The difficulty with this site is its mix of chemistry. Acidic side chains, which invite positive charge and hydrogen bonds, sit beside glycines and prolines, which offer little except surface to lie against. A binder has to satisfy both within a few residues.

The target is an Ig-like domain-containing protein, and the binder is a nanobody whose three variable loops (CDR1, CDR2 and CDR3) face it. Numbering simply runs along each chain, not by an antibody scheme.

Target sequence: MAKTAKQRKRSMAGFVGANGGTPLAPENSAAPEVTGTAQVGEELTASAGTWTGRPAPSLSYQWNRDGEPISGATANTYEPIEDDVGSPLTVTVTAANWSGTAAETSDPTANVAAAA

Starting nanobody, the first parent sequence: DVQLVESGGGLVNPGGSLRLSCAASGRSISNKIMGWFRQAPGKEREFVVAITWSGKTTDAVSLEGRFTISRDNAKNTVYLQINSLRPEDTAVYYCASLRPTGYRFGKDESDYEYWGQGTLVTVSS

Predicted starting complex, target first:
Amino acid sequence: MAKTAKQRKRSMAGFVGANGGTPLAPENSAAPEVTGTAQVGEELTASAGTWTGRPAPSLSYQWNRDGEPISGATANTYEPIEDDVGSPLTVTVTAANWSGTAAETSDPTANVAAAA
Amino acid sequence: DVQLVESGGGLVNPGGSLRLSCAASGRSISNKIMGWFRQAPGKEREFVVAITWSGKTTDAVSLEGRFTISRDNAKNTVYLQINSLRPEDTAVYYCASLRPTGYRFGKDESDYEYWGQGTLVTVSS
Repeated sequence: MAKTAKQRKRSMAGFVGANGGTPLAPENSAAPEVTGTAQVGEELTASAGTWTGRPAPSLSYQWNRDGEPISGATANTYEPIEDDVGSPLTVTVTAANWSGTAAETSDPTANVAAAA
Repeated sequence: DVQLVESGGGLVNPGGSLRLSCAASGRSISNKIMGWFRQAPGKEREFVVAITWSGKTTDAVSLEGRFTISRDNAKNTVYLQINSLRPEDTAVYYCASLRPTGYRFGKDESDYEYWGQGTLVTVSS
């Protein structure tokens, strides 16, 4: 028999960190996705993907031009510009909580087309 | 989640050429920036070359353009063409994928998250 199996004083609150309260670092179970038309002047939208973690992690975004972070492009939407033409775009979502951080990058879009 | 397996290593004569393959499984590498590193006996693992998913590349300047990376996303595979082989190119060659937050052409091994087991290239002296 476990020595302290029957009580709150068996360190239920402090015991082994309690199963439901154990801190968990973020992990990704479904990648972020980009929707919209990859074309100058058209708005792209990032879905965050699916993340686990305790406490629930905070999410942040970074849009990338063929793997190069686009300075200032940190919203969950992005409107391609002329410099993007010919490059695929991705979004990296970073999840963070007290226990750690994790990141995942979307599949690339088609190469950005010039304005219509 | 990505498993990388290098192949194509072996013994070659100086001045020869060799093509290494890095087959990926578990997940597609189409959204990964991929690189090659090498480790000569008694040395630290060093950057050789990397490629974005659009096909842009960078290599270590000291290799004088003798190393060319390419990718075939349909086969989930990355290749390394090594030309004009020299005895100092003798090393274990490793394929690796860049971390999601890594610098586009990161040259430090800490920038890369998944690694293969390596394939040995020996250039006779």

The structures and the effects on binding described here all come from computation; they are reasonable guesses, not measurements, and whether any design really binds is unknown.

In the starting model, the binder's Arg27 (CDR1) forms a salt bridge with the target's Glu104, and the side chain of Asn31 (CDR1) hydrogen-bonds to the backbone of the target's Thr105. In CDR2, Thr52 and Ser54 hydrogen-bond to the target's Asp66, while Trp53 lies across Asp66, Gly67, Thr90 and Pro108. In CDR3, Arg104 forms salt bridges with the target's Asp66 and Glu68.

## Design 1: positions 52 and 54

Q: Both CDR2 residues that hydrogen-bond to the target's Asp66 change: proline in place of Thr52 and asparagine in place of Ser54. Does the loop keep its hold?

A: This pair is strongly disfavored by the calculation, and the parent sequence stays as it was. Thr52 had bonded to Asp66 and rested on it; Ser54 had bonded to it through both backbone and side chain, and also touched the target's Pro88. The model no longer gives a trustworthy placement, so the new contacts can't be read. One likely factor is that proline has no hydroxyl to replace threonine's, though the two substitutions are not separated.

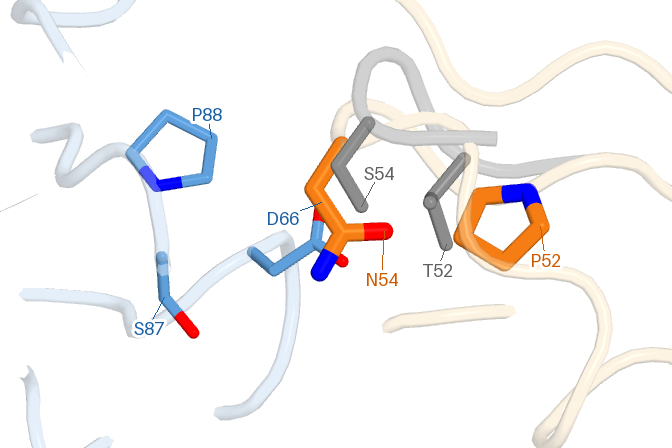
Close-up of proline at 52 and asparagine at 54 (orange) laid onto the earlier design's pose, with the old side chains in gray and the target's Asp66, Ser87 and Pro88 in blue. Here and below, any dashes link polar atoms that lie close in one sampled model; the description keeps to bonds found in a majority of the models.

## Design 2: positions 53 and 103

Q: Leucine goes in place of Trp53 in CDR2, and arginine in place of Tyr103 in CDR3. What happens when the large aromatic residue at the center of CDR2 shrinks?

A: The modelled interface improves greatly, and this design becomes the parent sequence. Trp53 had covered Asp66, Gly67, Thr90 and Pro108 of the target. Leu53 touches Asp66, Gly67 and Pro88, and its backbone gains a hydrogen bond to Asp66. Position 103 has only marginal contact before and after. The whole pose shifts: Asn31 now also reaches the backbone of the target's Ser106, while Arg104 loses its salt bridge with Asp66. A compact nonpolar side chain probably suits the glycine and proline here, but the two substitutions share the credit.

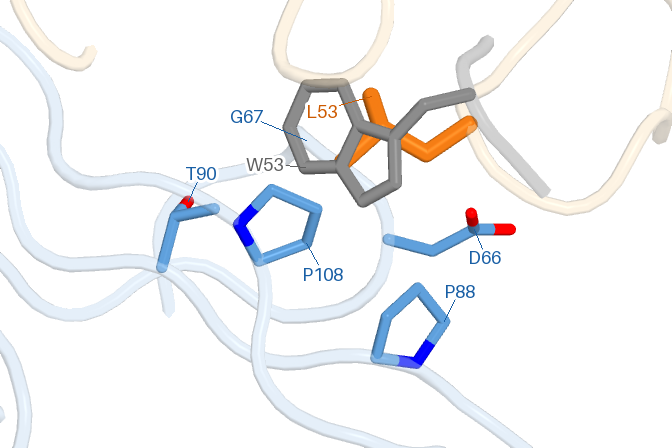
Close-up of leucine in place of Trp53, with the target's Asp66, Gly67, Pro88, Thr90 and Pro108.

## Design 3: positions 53, 54 and 100

Q: Methionine replaces Leu53, proline replaces Ser54, and glutamate replaces Pro100 in CDR3. Can CDR2 take two neighboring changes at once?

A: Binding is predicted to be badly impaired, so the parent sequence is kept. Leu53 and Ser54 had together supplied a cluster of hydrogen bonds and contacts at the target's Asp66, whereas Pro100 only grazed Thr92, Ala103 and Thr105. No dependable pose emerges for the variant. Proline's lack of a hydroxyl at 54 may contribute, but the three effects can't be told apart.

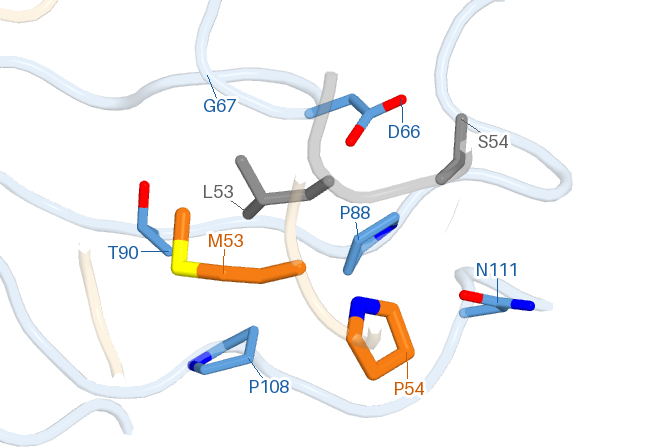
Close-up of methionine at 53 and proline at 54, with the target's Asp66, Gly67, Pro88, Thr90, Pro108 and Asn111.

## Design 4: position 53

Q: Arginine in place of Leu53 is the only substitution. With the target's Asp66 and Glu68 so close, does a positive charge help?

A: It does not: the calculation disfavors it heavily, and the parent sequence is unchanged. Leu53 rests against Asp66, Gly67 and Pro88 of the target, and the model can't place the arginine version reliably. Since nothing else changed, the predicted loss belongs to this position. A plausible reading is that a long charged side chain is a poor substitute for leucine's compact nonpolar surface, even near acids.

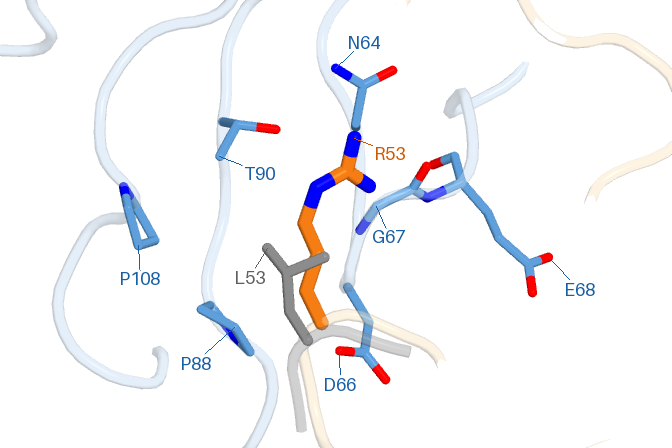
Close-up of arginine in place of Leu53, laid onto the earlier design's pose, with the target's Asn64, Asp66, Gly67, Glu68, Pro88, Thr90 and Pro108.

## Design 5: positions 54 and 100

Q: Aspartate takes the place of Ser54, and glycine the place of Pro100. Is one polar residue at 54 as good as another?

A: Predicted binding deteriorates sharply, and the parent sequence carries on. Ser54 had made two hydrogen bonds to the target's Asp66, one from its backbone and one from its side chain; the variant yields no pose worth interpreting. Aspartate would bring a negative charge toward another negative charge, which probably hurts, although glycine at 100 may add to the loss.

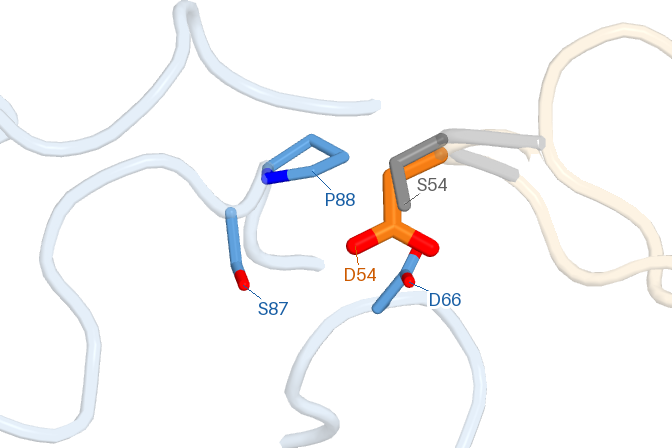
Close-up of aspartate in place of Ser54, laid onto the earlier design's pose, with the target's Asp66, Ser87 and Pro88.

## Design 6: position 106

Q: Asparagine replaces Gly106, a CDR3 residue with no lasting contact with the target. Can a residue that touches nothing matter?

A: This substitution is favored by the calculation, and the design becomes the parent sequence. Asn106 makes no steady contact with the target either, so the contacts leave the gain unexplained.

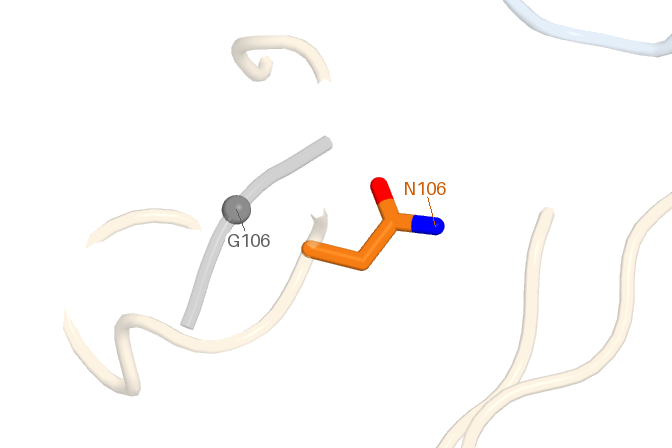
Close-up of asparagine in place of Gly106, where no target residue is close enough to be drawn.

## Design 7: positions 105 and 113

Q: Arginine goes in place of Phe105 and aspartate in place of Glu113, both in CDR3 and both away from the target. Does swapping an aromatic for a charge out here change anything?

A: Yes, the modelled interface improves, and both substitutions pass into the parent sequence. Neither position holds a steady contact before or after. The contacts give no reason for the gain, nor do they show which substitution matters.

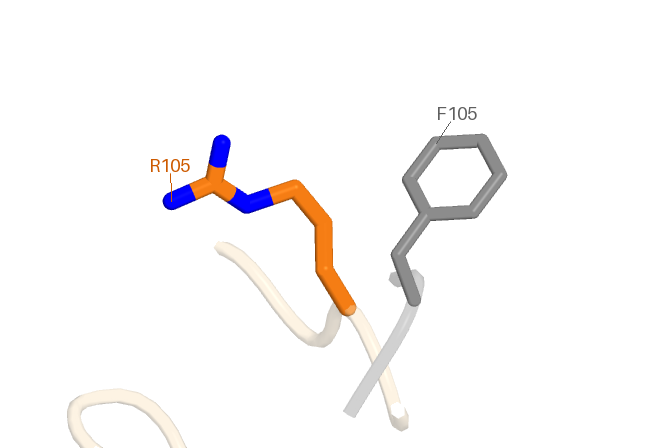
Close-up of arginine in place of Phe105, where no target residue is close enough to be drawn.

## Design 8: positions 53 and 101

Q: Isoleucine replaces Leu53, a near twin in size and polarity, while tyrosine replaces Thr101 in CDR3. Do extra surface and a similar shape add up?

A: The pair is predicted to impair binding, and the parent sequence stays. Yet on paper the contacts grow. Ile53 keeps the backbone hydrogen bond to the target's Asp66 and touches Gly67 and Pro108 as well as Asp66 and Pro88. Tyr101 settles against Ala103, and the backbone of Pro100 gains a hydrogen bond to Thr92. These contacts don't account for the loss; a longer list is not always a better interface.

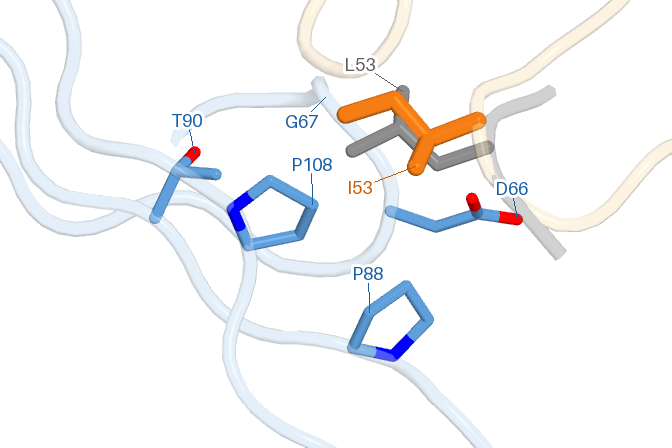
Close-up of isoleucine in place of Leu53, with the target's Asp66, Gly67, Pro88, Thr90 and Pro108.

## Design 9: position 33

Q: Aspartate in place of Ile33, in CDR1, stands alone. What does this spot make of a charge?

A: It is strongly disfavored by the calculation, leaving the parent sequence in place. Ile33 had lain against the target's Gly67; with Asp33 the model finds no reliable arrangement. Gly67 sits between Asp66 and Glu68, so a third acid probably meets repulsion where a nonpolar side chain had fitted.

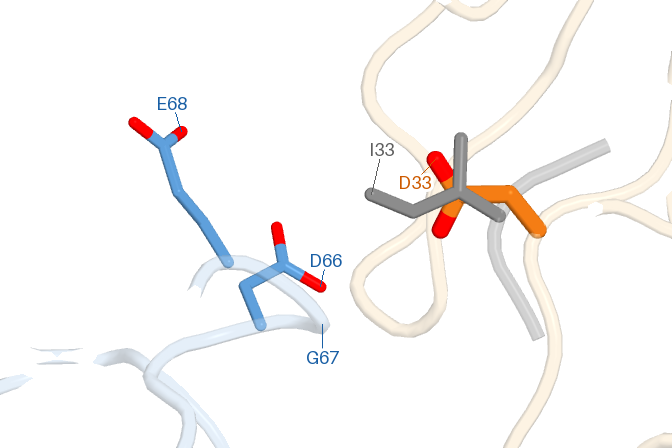
Close-up of aspartate in place of Ile33, with the target's Asp66, Gly67 and Glu68.

## Design 10: positions 52 and 54

Q: Two larger residues enter CDR2: arginine in place of Thr52 and tyrosine in place of Ser54. Can size and positive charge stand in for two small hydroxyl residues?

A: Not according to the model, in which binding is much impaired; the parent sequence remains. Thr52 and Ser54 had both hydrogen-bonded to the target's Asp66, with Ser54 also touching Pro88. The variant's pose is too uncertain to compare. Bulk may be the trouble where two small side chains had fitted, but the pair doesn't show which residue costs more.

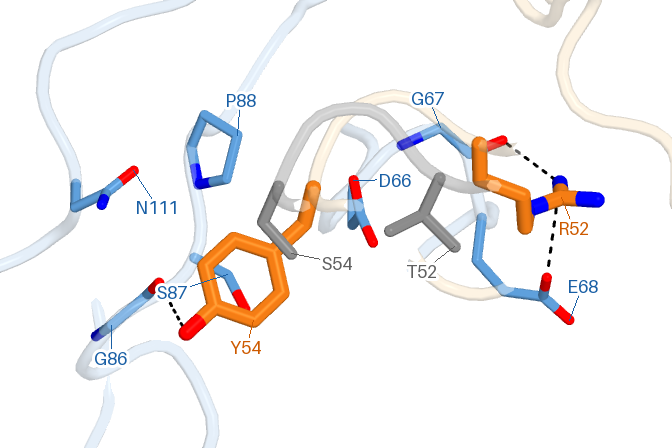
Close-up of arginine at 52 and tyrosine at 54, with the target's Asp66, Gly67, Glu68, Gly86, Ser87, Pro88 and Asn111.

## Design 11: positions 33 and 54

Q: Valine replaces Ile33, a slight trim, and aspartate replaces Ser54. Does the combination hold?

A: The modelled interface deteriorates severely, and the parent sequence is retained. Ile33 had rested on the target's Gly67, and Ser54 had held Asp66 and touched Pro88; the new pose can't be trusted. Acid facing acid at position 54 is again the likelier problem, since valine keeps position 33 nonpolar, but this design alone doesn't prove it.

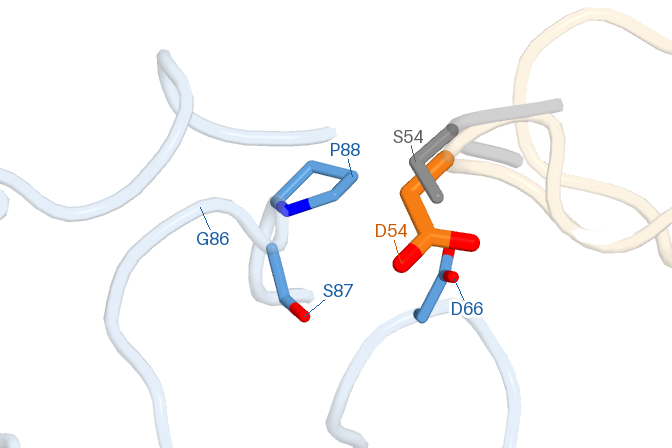
Close-up of aspartate in place of Ser54, laid onto the earlier design's pose, with the target's Asp66, Gly86, Ser87 and Pro88.

## Design 12: positions 33, 103 and 104

Q: Valine goes in place of Ile33, phenylalanine in place of Arg103, and isoleucine in place of Arg104. Can CDR3 give up two positive charges beside an acidic site?

A: It can, as the calculation favors this design, which becomes the parent sequence. Val33 still rests on the target's Gly67. Phe103 now lies against Glu68 and Pro69, where Arg103 had no steady contact. Arg104 had hydrogen-bonded to Asn64 and touched Pro69; Ile104 instead touches Glu68 and bonds to it through its backbone. Phenylalanine's nonpolar ring probably suits Pro69, though the gain belongs to all three substitutions together.

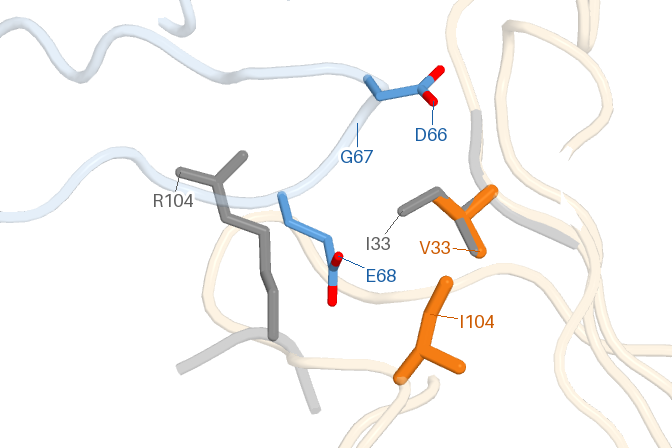
Close-up of isoleucine in place of Arg104 and valine in place of Ile33, with the old binder laid onto the new pose and the target's Asp66, Gly67 and Glu68.

## Design 13: positions 53, 105 and 109

Q: Glycine replaces Leu53, proline replaces Arg105, and aspartate replaces Glu109. How much rests on the leucine side chain?

A: Predicted binding is far poorer, and the parent sequence stands. Leu53 had touched the target's Asp66 and Pro88; Arg105 had only brushed Glu68, and Glu109 had no steady contact. No firm pose results. Glycine has no side chain to cover the target, a likely part of the loss, but the other two changes can't be excluded.

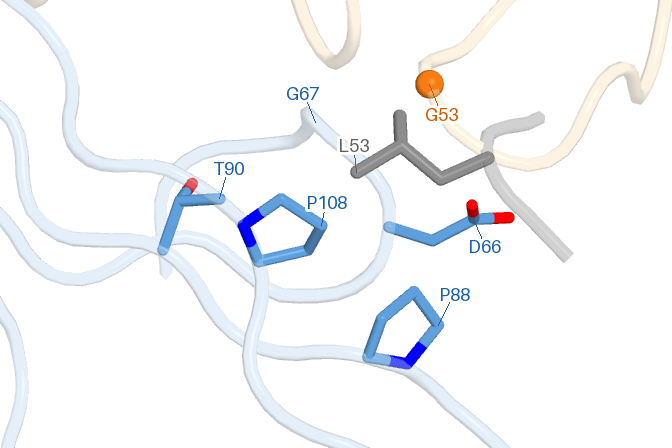
Close-up of glycine in place of Leu53, with the target's Asp66, Gly67, Pro88, Thr90 and Pro108.

## Design 14: positions 53, 56 and 103

Q: Proline takes the place of Leu53, alanine that of Lys56 in CDR2, and glutamate that of Phe103. What if both nonpolar contact residues change together?

A: The calculation comes down heavily against it, so the parent sequence is unaltered. Leu53 had touched the target's Asp66 and Pro88, Phe103 had covered Glu68 and Pro69, and Lys56 had made slight contact with Asp66 and Ser87. The variant can't be placed with confidence. Glutamate near the target's Glu68 probably adds repulsion, but the shares are unknown.

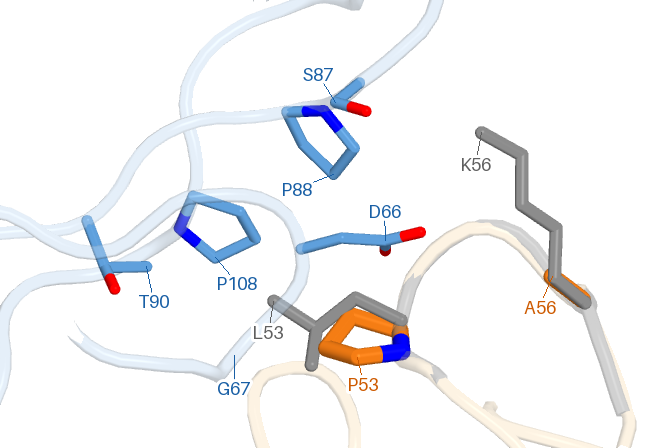
Close-up of proline at 53 and alanine at 56, laid onto the earlier design's pose, with the target's Asp66, Gly67, Ser87, Pro88, Thr90 and Pro108.

## Design 15: positions 54 and 100

Q: Alanine replaces Ser54, removing just a hydroxyl, and isoleucine replaces Pro100. Can added nonpolar contact pay for a lost hydrogen bond?

A: Binding is predicted to suffer greatly, and the parent sequence is kept. Ala54 retains the backbone hydrogen bond to the target's Asp66 and touches Pro88, but the side-chain bond is gone. Ile100 gains contact with Ala103 and Thr105, while Ile104 loses its backbone bond to Glu68. The missing hydroxyl is a reasonable suspect, with isoleucine's part unresolved.

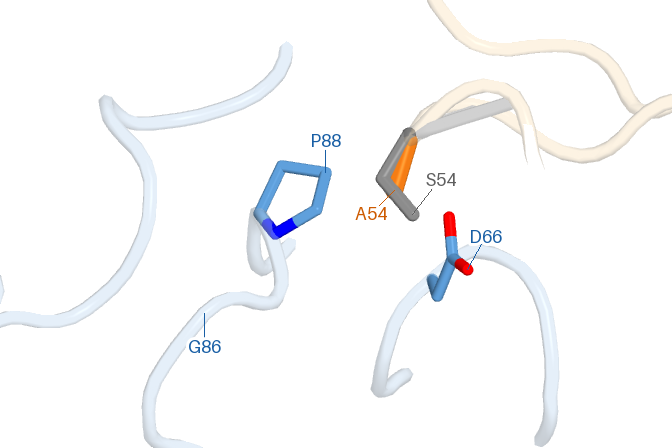
Close-up of alanine in place of Ser54, with the target's Asp66, Gly86 and Pro88.

## The final design

The best design overall is the parent sequence set by Design 12, and its modelled interface is far better than the starting one.

Final sequence: DVQLVESGGGLVNPGGSLRLSCAASGRSISNKVMGWFRQAPGKEREFVVAITLSGKTTDAVSLEGRFTISRDNAKNTVYLQINSLRPEDTAVYYCASLRPTGFIRNKDESDYDYWGQGTLVTVSS

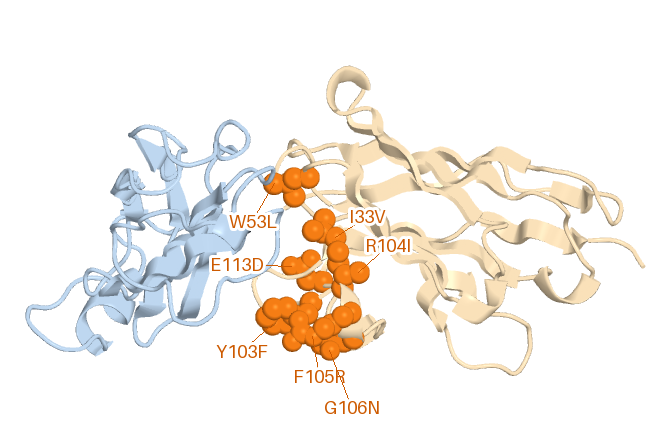
The whole final complex, with the target in pale blue, the binder in pale orange, and the side chains that differ from the start as orange spheres.

## What this target wants from a binder

The predictions favor a CDR2 that meets the target's Asp66 with small hydroxyl residues, Thr52 and Ser54. Every replacement tried at either position fared much worse, though always alongside another change. Between them, position 53 favors leucine. Arginine fails there on its own; methionine, isoleucine, glycine and proline also lose, but in combinations.

In CDR1, position 33 needs a modest nonpolar side chain against Gly67: isoleucine and valine both serve, while aspartate does not. Arg27, paired with Glu104, and Asn31, bonded to the backbone of Thr105 and Ser106, were never varied, so they are worth keeping rather than proven essential.

In CDR3, phenylalanine at 103 and isoleucine at 104 are favored as a set beside Glu68 and Pro69. Positions 105, 106 and 113 can shift the prediction without steady contacts, for reasons the model doesn't reveal.

Above all, avoid bringing new acids near Asp66 and Glu68, and don't assume that positive charge is the cure: here, well-placed hydroxyls and compact nonpolar side chains are predicted to do more.